Scientist: The surface this nanobody covers in the models is a patch of strands, helices and loops on a glycosyltransferase from Mannheimia.

The target sequence is: MNANQPTNQTVAVVSLTTAQPELERAIESVKNQSYPCKHYIFVNGEQYYRPASEIIQKFNNLTVIYSPMDIHNINELIAMLVKEDFVFYLSDKDFFAPTYIESQIKKAQ

The starting nanobody is: QVQLVESGGALVQPGGSLRLSCAASGFTISLRTMRWYRQAPGKEREWVAGMIISIDLTSYEDSVKGRFTISRDDARNTVYLQMNSLKPEDTAVYYCNVPLGGSYWGQGTQVTVSS

The predicted pose of the binder on its target:
């Protein structure tokens, strides 16, 4: 790998979830991106563990992190765990258009 | 070509302040994760602070929380580390880092905190 030129750049999408029903659509929209993405799901609160897991279990290749509380602790976990070159947020109540990530990466070039 | 150039390191009294700069070229910082590390003599390089710029998320190692602040200037393609209430244990070479499919480092800038 040439240290002077960026190569195959990786993308993370981060969703913090309280098990909203739209989480499934959010996950589908990341799975269907035209650019490969790793989707991190942070389940923030023990009350959400089971309902979020019922949605999440329908999908492969998700990275799921269960955290009991404190928004500050979540930020530290995100910083520690998410190693991809690009990082995007996606609300569990929203979704990305199919080429959204690709278009954003082009802007960074 | 990807390049990171740190500056702003100096000799300073305990309790003093410094601002370090990391000027980036060969890429735009605006969607990146930028990090500061430090390495004291005879020790391993340790993470100090990070910023996931695309989501405006900052994070800090416990011993620097409340004293250090990471920030950026997109127009200058530069990341900063404001260091306040400096202590002798903050003495180290400070490095800027960016992951771009591999790990890229600057040359470092020396910070010395001594009375």
């Amino acid at each position: 790998m040439n240290a002077n030129q960026p190569t195959n750049q990786t993308v993370a999408v981060v969703s913090l979830t309280t098990a909203q029903p739209e989480l499934e659509r959010a996950i589908e929209s990341v799975k269907n991106q035209s650019y490969p993405c790793k989707h991190y799901i942070f389940v923030n609160g023990e009350q959400y563990y089971r309902p979020a897991s019922e949605i999440i279990q329908k999908f492969n290749n998700l990275t799921v992190i269960y955290s009991p509380m404190d928004i500050h602790n979540i930020n530290e976990l995100i910083a520690m765990l998410v190693k991809e070159d690009f990082v995007f947020y996606l609300s569990d109540k929203d979704f990305f258009a199919p080429t959204y990530i690709e278009s954003q990466i082009k802007k960074a070039q | 070509q990807v390049q990171l150039v740190e500056s702003g390191g100096a000799l300073v009294q305990p309790g003093g302040s410094l601002r370090l700069s990391c000027a980036a070229s060969g890429f735009t910082i605006s969607l990146r994760t930028m990090r500061w590390y430090r390495q004291a003599p005879g020790k391993e390089r340790e993470w100090v602070a990070g910023m996931i710029i695309s989501i405006d998320l900052t994070s800090y190692e416990d011993s620097v929380k409340g004293r250090f602040t990471i920030s950026r200037d997109d127009a200058r393609n530069t990341v900063y580390l404001q260091m306040n209430s400096l202590k002798p244990e903050d003495t180290a070479v400070y490095y800027c880092n960016v992951p771009l499919g591999g790990s890229y480092w600057g040359q470092g800038t020396q910070v010395t905190v001594s009375s």

How should I read the results?

Colleague: The structures are computed, so every effect on binding is a prediction, not a measurement. Numbering runs sequentially along each chain, with no antibody scheme. Each variant is compared with the reference, the best design so far. Initially that is the starting nanobody, which the models cannot place reliably on the target.

Scientist: Is the nanobody a worse binder after Pro99Arg, in CDR3?

Colleague: No, it is predicted to bind better, and this becomes the reference. A pose emerges in which the arginine grazes target Lys83 and Asp85. A positive side chain plausibly suits that aspartate, though removing proline also frees the backbone.

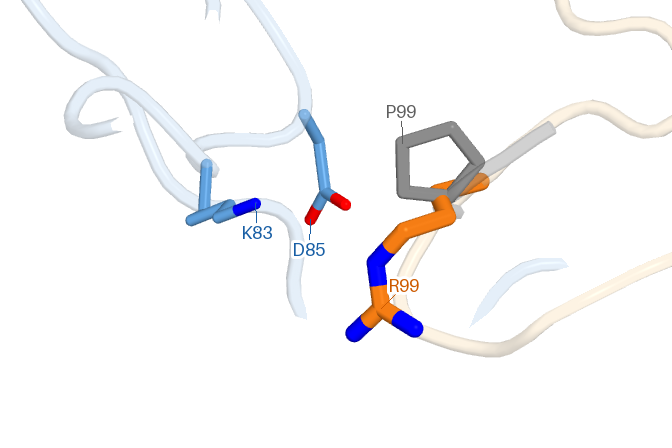
Pro99Arg beside target Lys83 and Asp85, with the old side chain gray, the new one orange and target residues blue. Dashes in these pictures mark polar contacts in a single prediction; a bond that most other predictions lack is treated as absent in the text.

Scientist: Leu100Ile, next door: good idea or bad idea?

Colleague: Good idea: predicted affinity rises, and the swap stays. Leucine brushes target Pro6, Gln9 and Asp85, while isoleucine brushes just Gln9 and Asp85. Branching nearer the backbone may steady the loop, but the contacts don't explain the gain.

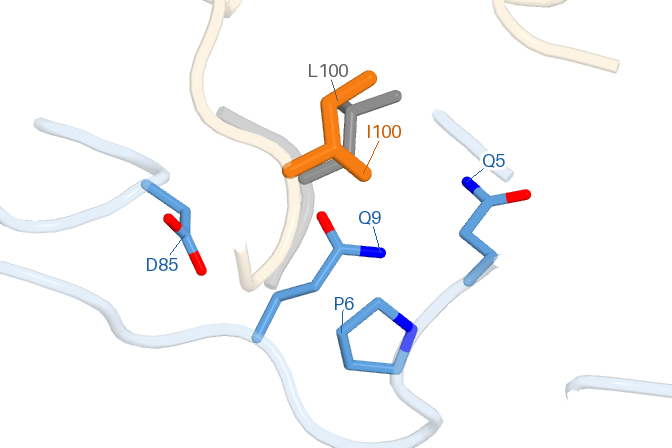
Leu100Ile with target Gln5, Pro6, Gln9 and Asp85.

Scientist: Briefly, Thr28Ser in CDR1 and binding?

Colleague: It impairs predicted binding severely, so threonine stays. Thr28 has no lasting contact with the target here, yet serine leaves the nanobody without a reliable pose. The missing methyl group might matter for the shape of CDR1.

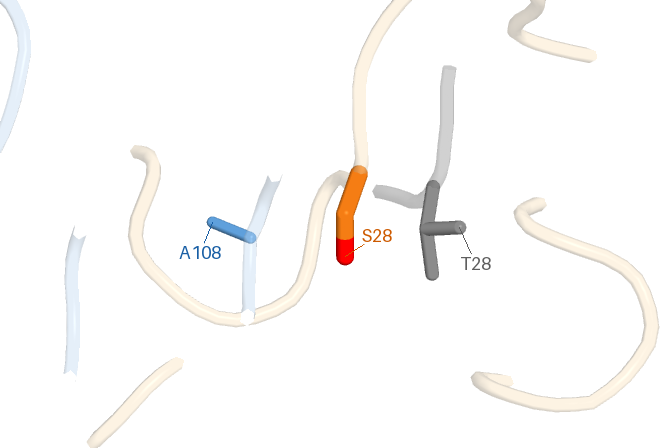
Thr28Ser with target Ala108.

Scientist: Would Gly102Tyr, in CDR3, help or hurt?

Colleague: Hurt, and badly, in the prediction. The glycine makes no consistent contact, but with tyrosine the pose dissolves. Perhaps the loop needs glycine's flexibility or has no room for a ring.

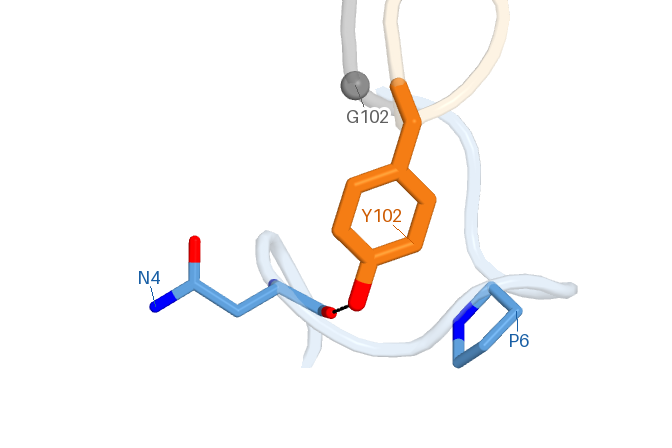
Gly102Tyr with target Asn4 and Pro6.

Scientist: What does Ser59Arg, in CDR2, do to affinity?

Colleague: It reduces predicted affinity sharply. Serine lightly touches Ala79 on a target helix, and arginine gives no dependable placement. A long, charged side chain may be too much beside that small nonpolar residue.

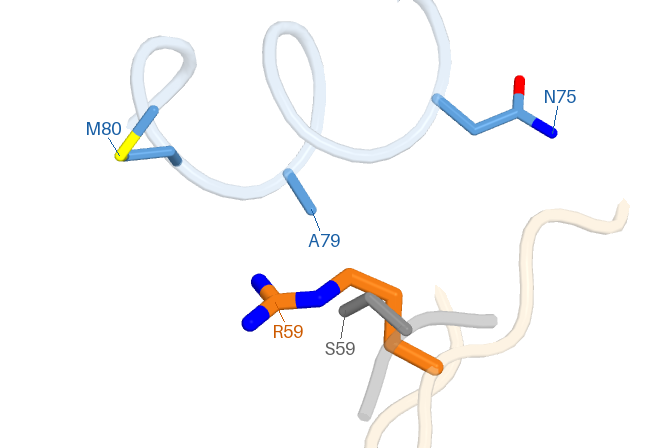
Ser59Arg with target Asn75, Ala79 and Met80.

Scientist: Would Arg32Lys, in CDR1, be a gain or a loss?

Colleague: A large predicted loss. Arginine hydrogen-bonds to target Gln9 and lies against Phe86, whereas the lysine variant finds no settled pose. Both are positive, so charge alone apparently doesn't make a side chain fit here.

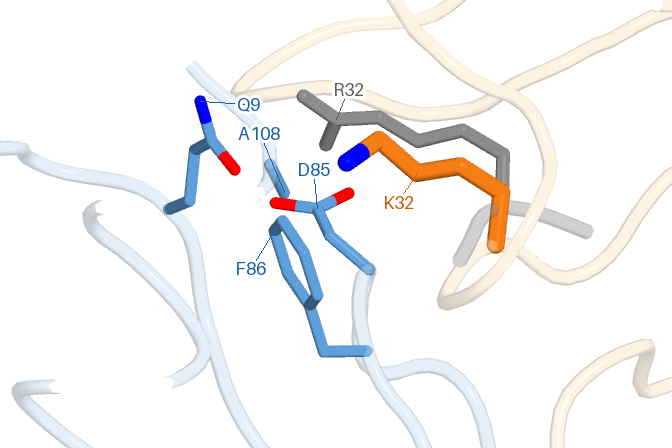
Arg32Lys with target Gln9, Asp85, Phe86 and Ala108.

Scientist: Is it a worse binder with Arg32Glu and Ile100Tyr together?

Colleague: Yes, far worse by prediction. The pose goes, along with arginine's hold on target Gln9 and Phe86 and isoleucine's light touch on Gln9 and Asp85. Glutamate could repel Asp85 and tyrosine could crowd the site, but their effects can't be separated.

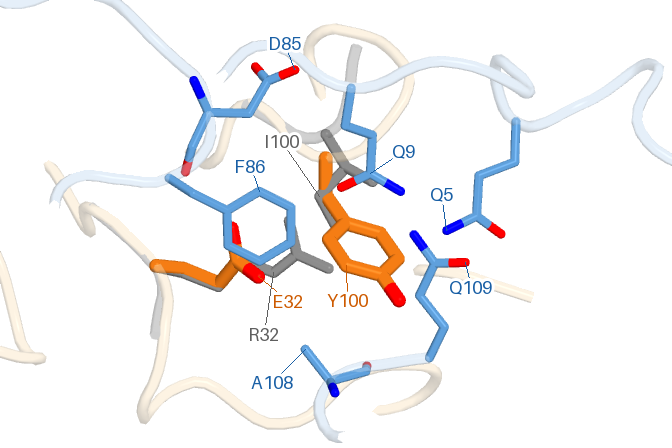
Arg32Glu and Ile100Tyr laid onto the reference pose, with target Gln9, Asp85 and Phe86.

Scientist: Ile100Leu with Gly101Ser: good idea or bad?

Colleague: Bad idea; predicted binding drops steeply. In the reference, Ile100 grazes target Gln9 and Asp85, and the Gly101 backbone hydrogen-bonds to Asp85. The variant has no trustworthy pose. The earlier design with Leu100 has one and differs only in keeping Gly101, so serine probably disturbs that backbone contact.

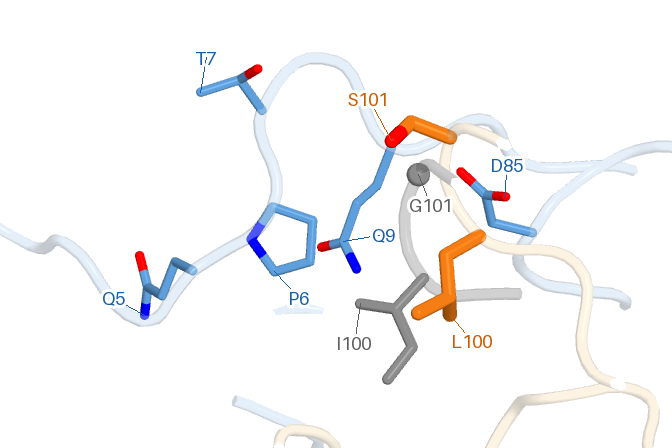
Ile100Leu and Gly101Ser with target Pro6, Gln9 and Asp85.

Scientist: In short, Thr33Ser in CDR1?

Colleague: It impairs modelled binding, so the reference stands. Threonine skims target Val87, while serine skims Glu84 and Asp85 instead. Losing the methyl may cost a little nonpolar contact with the strand.

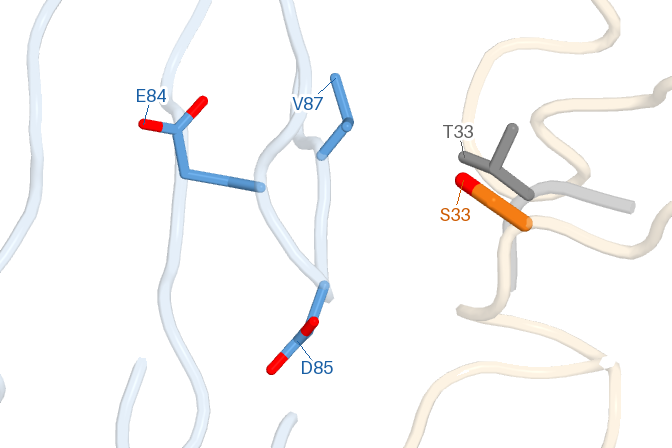
Thr33Ser with target Glu84, Asp85 and Val87.

Scientist: Would Thr33His plus Ile55Leu, in CDR2, help or hurt?

Colleague: Help, by a large predicted margin, and both enter the reference. Position 33 moves from skimming target Val87 to resting against Ala79. Position 55 trades target Phe88 for Val14 and keeps Tyr89, all hydrophobic strand residues suited to leucine.

Hydrogen bonds appear elsewhere too: binder Leu31 pairs backbone to backbone with target Val87, binder Arg32 reaches the backbone of Asp85, and the backbone of binder Thr58 reaches Asn75. The nanobody seems better seated overall, though neither swap can take the credit alone.

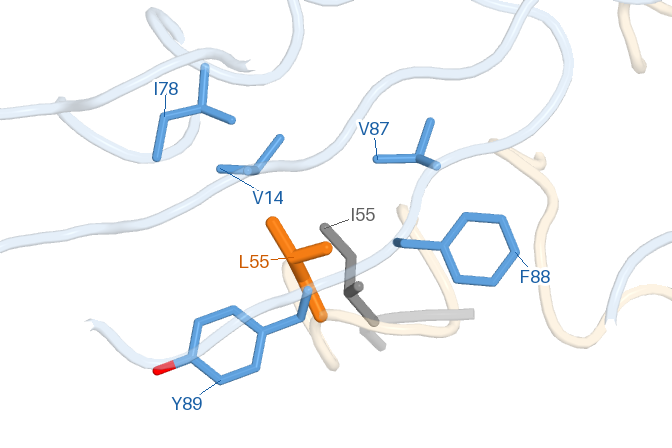
Ile55Leu with target Val14, Ile78, Val87, Phe88 and Tyr89.

Scientist: What does Leu57Val, in CDR2, do to affinity?

Colleague: It leaves predicted affinity about where it is, so leucine stays. Both side chains sit against Asn75 and Ile78 on the target helix. Binder Ile52 gains contact with Ile78, while the backbones of binder Thr58 and Tyr60 lose hydrogen bonds to target Asn75 and Glu76. These changes may offset each other.

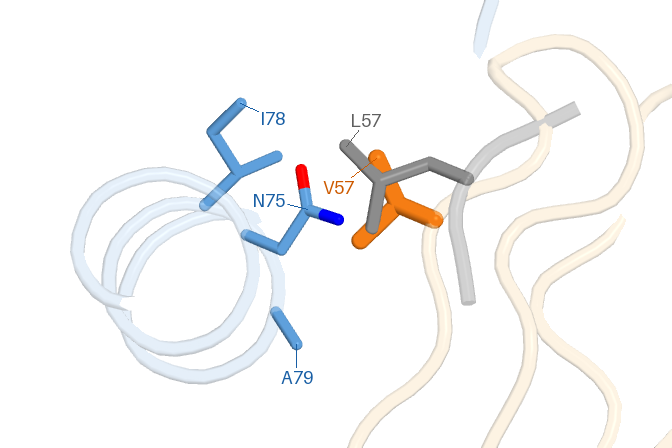
Leu57Val with target Asn75, Ile78 and Ala79.

Scientist: Would Arg32Thr be a gain or a loss?

Colleague: Neither, as modelled, and the reference is unchanged. Threonine keeps the contact with target Phe86 but gives up arginine's hydrogen bonds to Gln9 and the Asp85 backbone.

Binder Thr28 now nestles against target Ala108 and bonds with it backbone to backbone, and binder Leu55 reaches Val87. Meanwhile binder His33, Thr58 and Ser59 let go of target Ala79, Asn75 and Glu76, respectively. It looks like an even trade, so arginine's bonds are evidently replaceable.

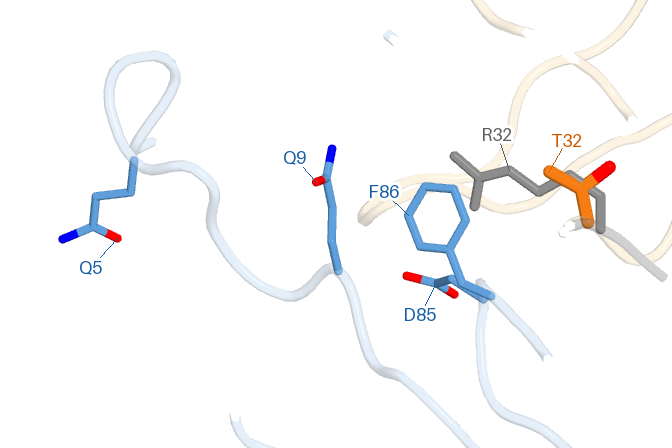
Arg32Thr with target Gln5, Gln9, Asp85 and Phe86.

Scientist: Is it a worse binder after Arg32His?

Colleague: Yes, it is predicted to bind much worse. Arginine's contacts with target Gln9, Asp85 and Phe86 vanish along with the pose. Histidine, like lysine, may be unable to copy arginine's bonds yet too large to settle as threonine does.

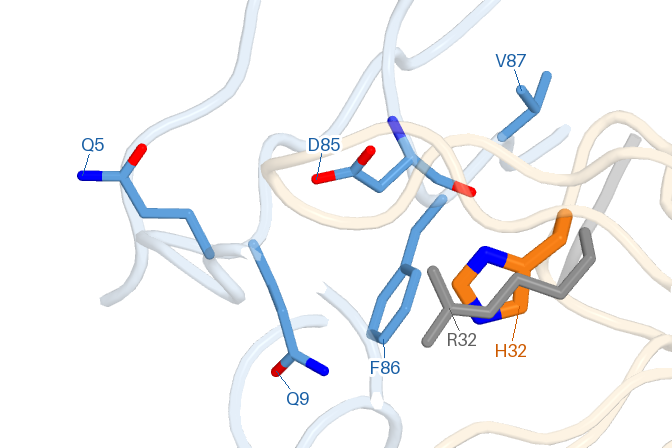
Arg32His with target Gln9, Asp85, Phe86 and Val87.

Scientist: Ile100Lys: good idea or bad idea?

Colleague: Neither, really. Predicted binding holds steady, and isoleucine stays. In this reference it presses against target Pro6 and Gln9, whereas lysine only grazes Gln9 and Asp85, forming no salt bridge. Binder His33 gains a hydrogen bond to the backbone of target Val82, and binder Lys65 meets Glu76, which may compensate.

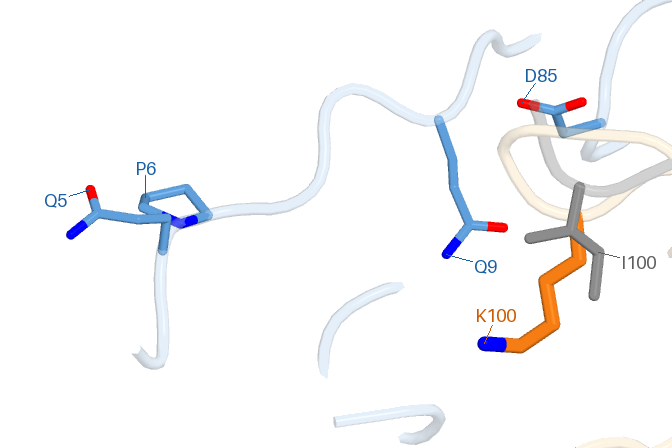
Ile100Lys with target Gln5, Pro6, Gln9 and Asp85.

Scientist: Briefly, Arg32Thr and Leu57Val together?

Colleague: They improve predicted binding, and the pair becomes the reference. Thr32 keeps target Phe86 without arginine's hydrogen bonds, and Val57 keeps Asn75 and Ile78. As with Arg32Thr alone, binder Thr28 gains Ala108 and Leu55 gains Val87, while His33, Thr58 and Ser59 lose their helix contacts.

Each swap is about neutral alone, so the gain belongs to the combination. The smaller valine may suit the shifted seating, though the contacts don't establish that.

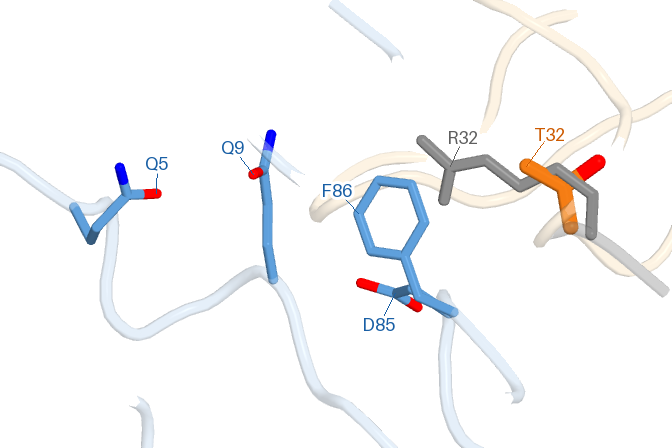
Arg32Thr with target Gln5, Gln9, Asp85 and Phe86.

Scientist: Would Leu31Ile in CDR1, with Ser54Asp in CDR2, help or hurt?

Colleague: Hurt, heavily, according to the models. Leu31 lies against target Phe86, Phe88 and Gln104 and pairs with the Val87 backbone, to which binder Ser54 also hydrogen-bonds. With both swapped, no convincing pose remains. Isoleucine's branching might spoil the fit, or aspartate's charge might sit poorly against the strand; either could be responsible.

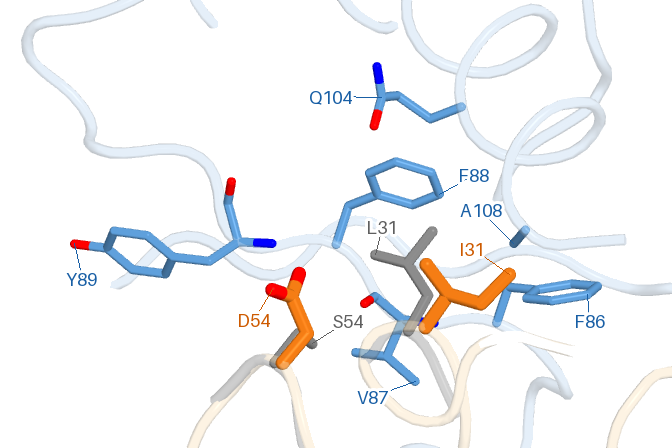
Leu31Ile and Ser54Asp laid onto the reference pose, with target Phe86, Val87, Phe88 and Gln104.

Scientist: What do Leu31Gly and Ile100Val do to affinity?

Colleague: They reduce predicted affinity greatly, and the nanobody no longer docks reliably. Glycine removes the side chain covering target Phe86, Phe88 and Gln104, while valine shortens the one touching Gln9 and Phe86. Both take nonpolar surface away from Phe86, a plausible cause, but neither swap is tested alone.

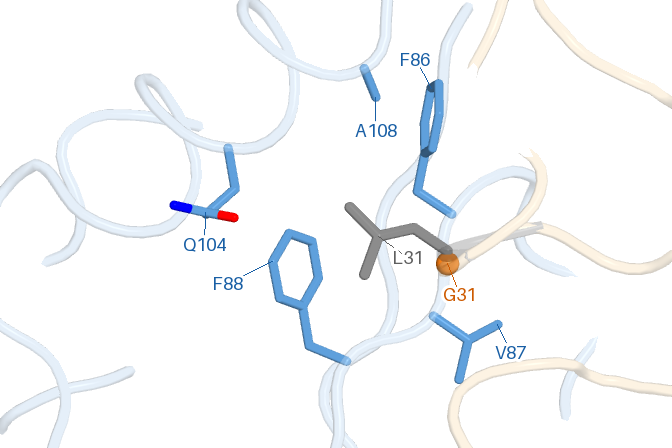
Leu31Gly laid onto the reference pose, with target Phe86, Val87, Phe88 and Gln104.

Scientist: Would Arg99Asn be a gain or a loss?

Colleague: A large loss in the prediction. By now the arginine forms a salt bridge with target Asp85 and a hydrogen bond to the Lys83 backbone. Asparagine is shorter and uncharged, and like the original proline it yields no stable placement. That suggests reach and positive charge matter here.

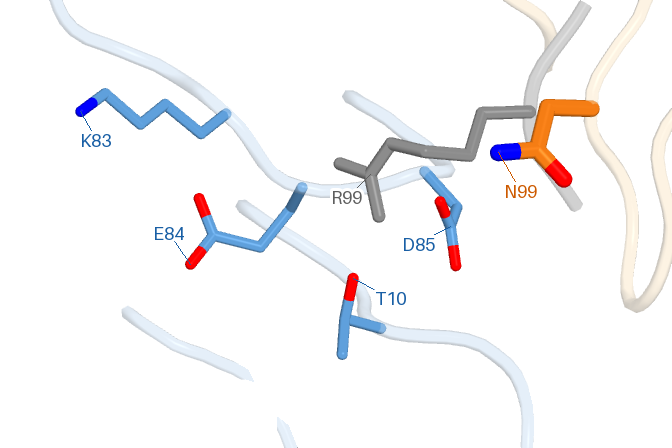
Arg99Asn with target Lys83, Glu84 and Asp85.

Scientist: Which design comes out best?

Colleague: The one carrying Arg32Thr, Thr33His, Ile55Leu, Leu57Val, Pro99Arg and Leu100Ile. It is predicted to bind far better than the start, with a confidently modelled interface.

Its sequence is: QVQLVESGGALVQPGGSLRLSCAASGFTISLTHMRWYRQAPGKEREWVAGMIISLDVTSYEDSVKGRFTISRDDARNTVYLQMNSLKPEDTAVYYCNVRIGGSYWGQGTQVTVSS

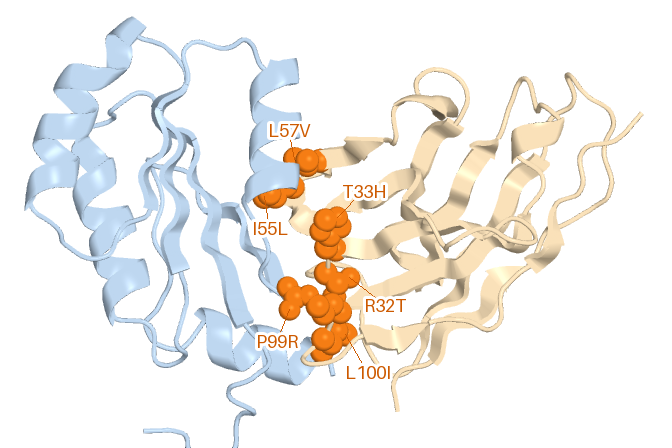
The whole final complex, with the target pale blue, the binder pale orange and side chains that differ from the start as orange spheres.

Scientist: So what does this target want from a binder?

Colleague: The predictions favor nonpolar cover over its strands, held by backbone hydrogen bonds. Binder Leu31, Thr32 and Ile100 gather around target Phe86, Ile52 meets Val87, and Leu55 spans Val14, Val87 and Tyr89. Binder Leu31 and Ser54 bond to the Val87 backbone. On the helices, binder Thr28 holds Ala108, and Val57 covers Asn75 and Ile78, with compact side chains at 32 and 57 doing best together.

At the acidic residues, the models favor arginine at binder position 99 and glycine at 101 for target Asp85, while framework Lys65 forms a salt bridge with Glu76. His33 arrives with Leu55 but has no steady final contact, so its own contribution is uncertain.

The predictions argue against shortening Arg99, trimming threonine to serine at 28 or 33, adding bulk at 59, 101 or 102, and putting lysine or histidine at 32. They also advise caution with Leu31 and Ser54, although those change only in paired swaps.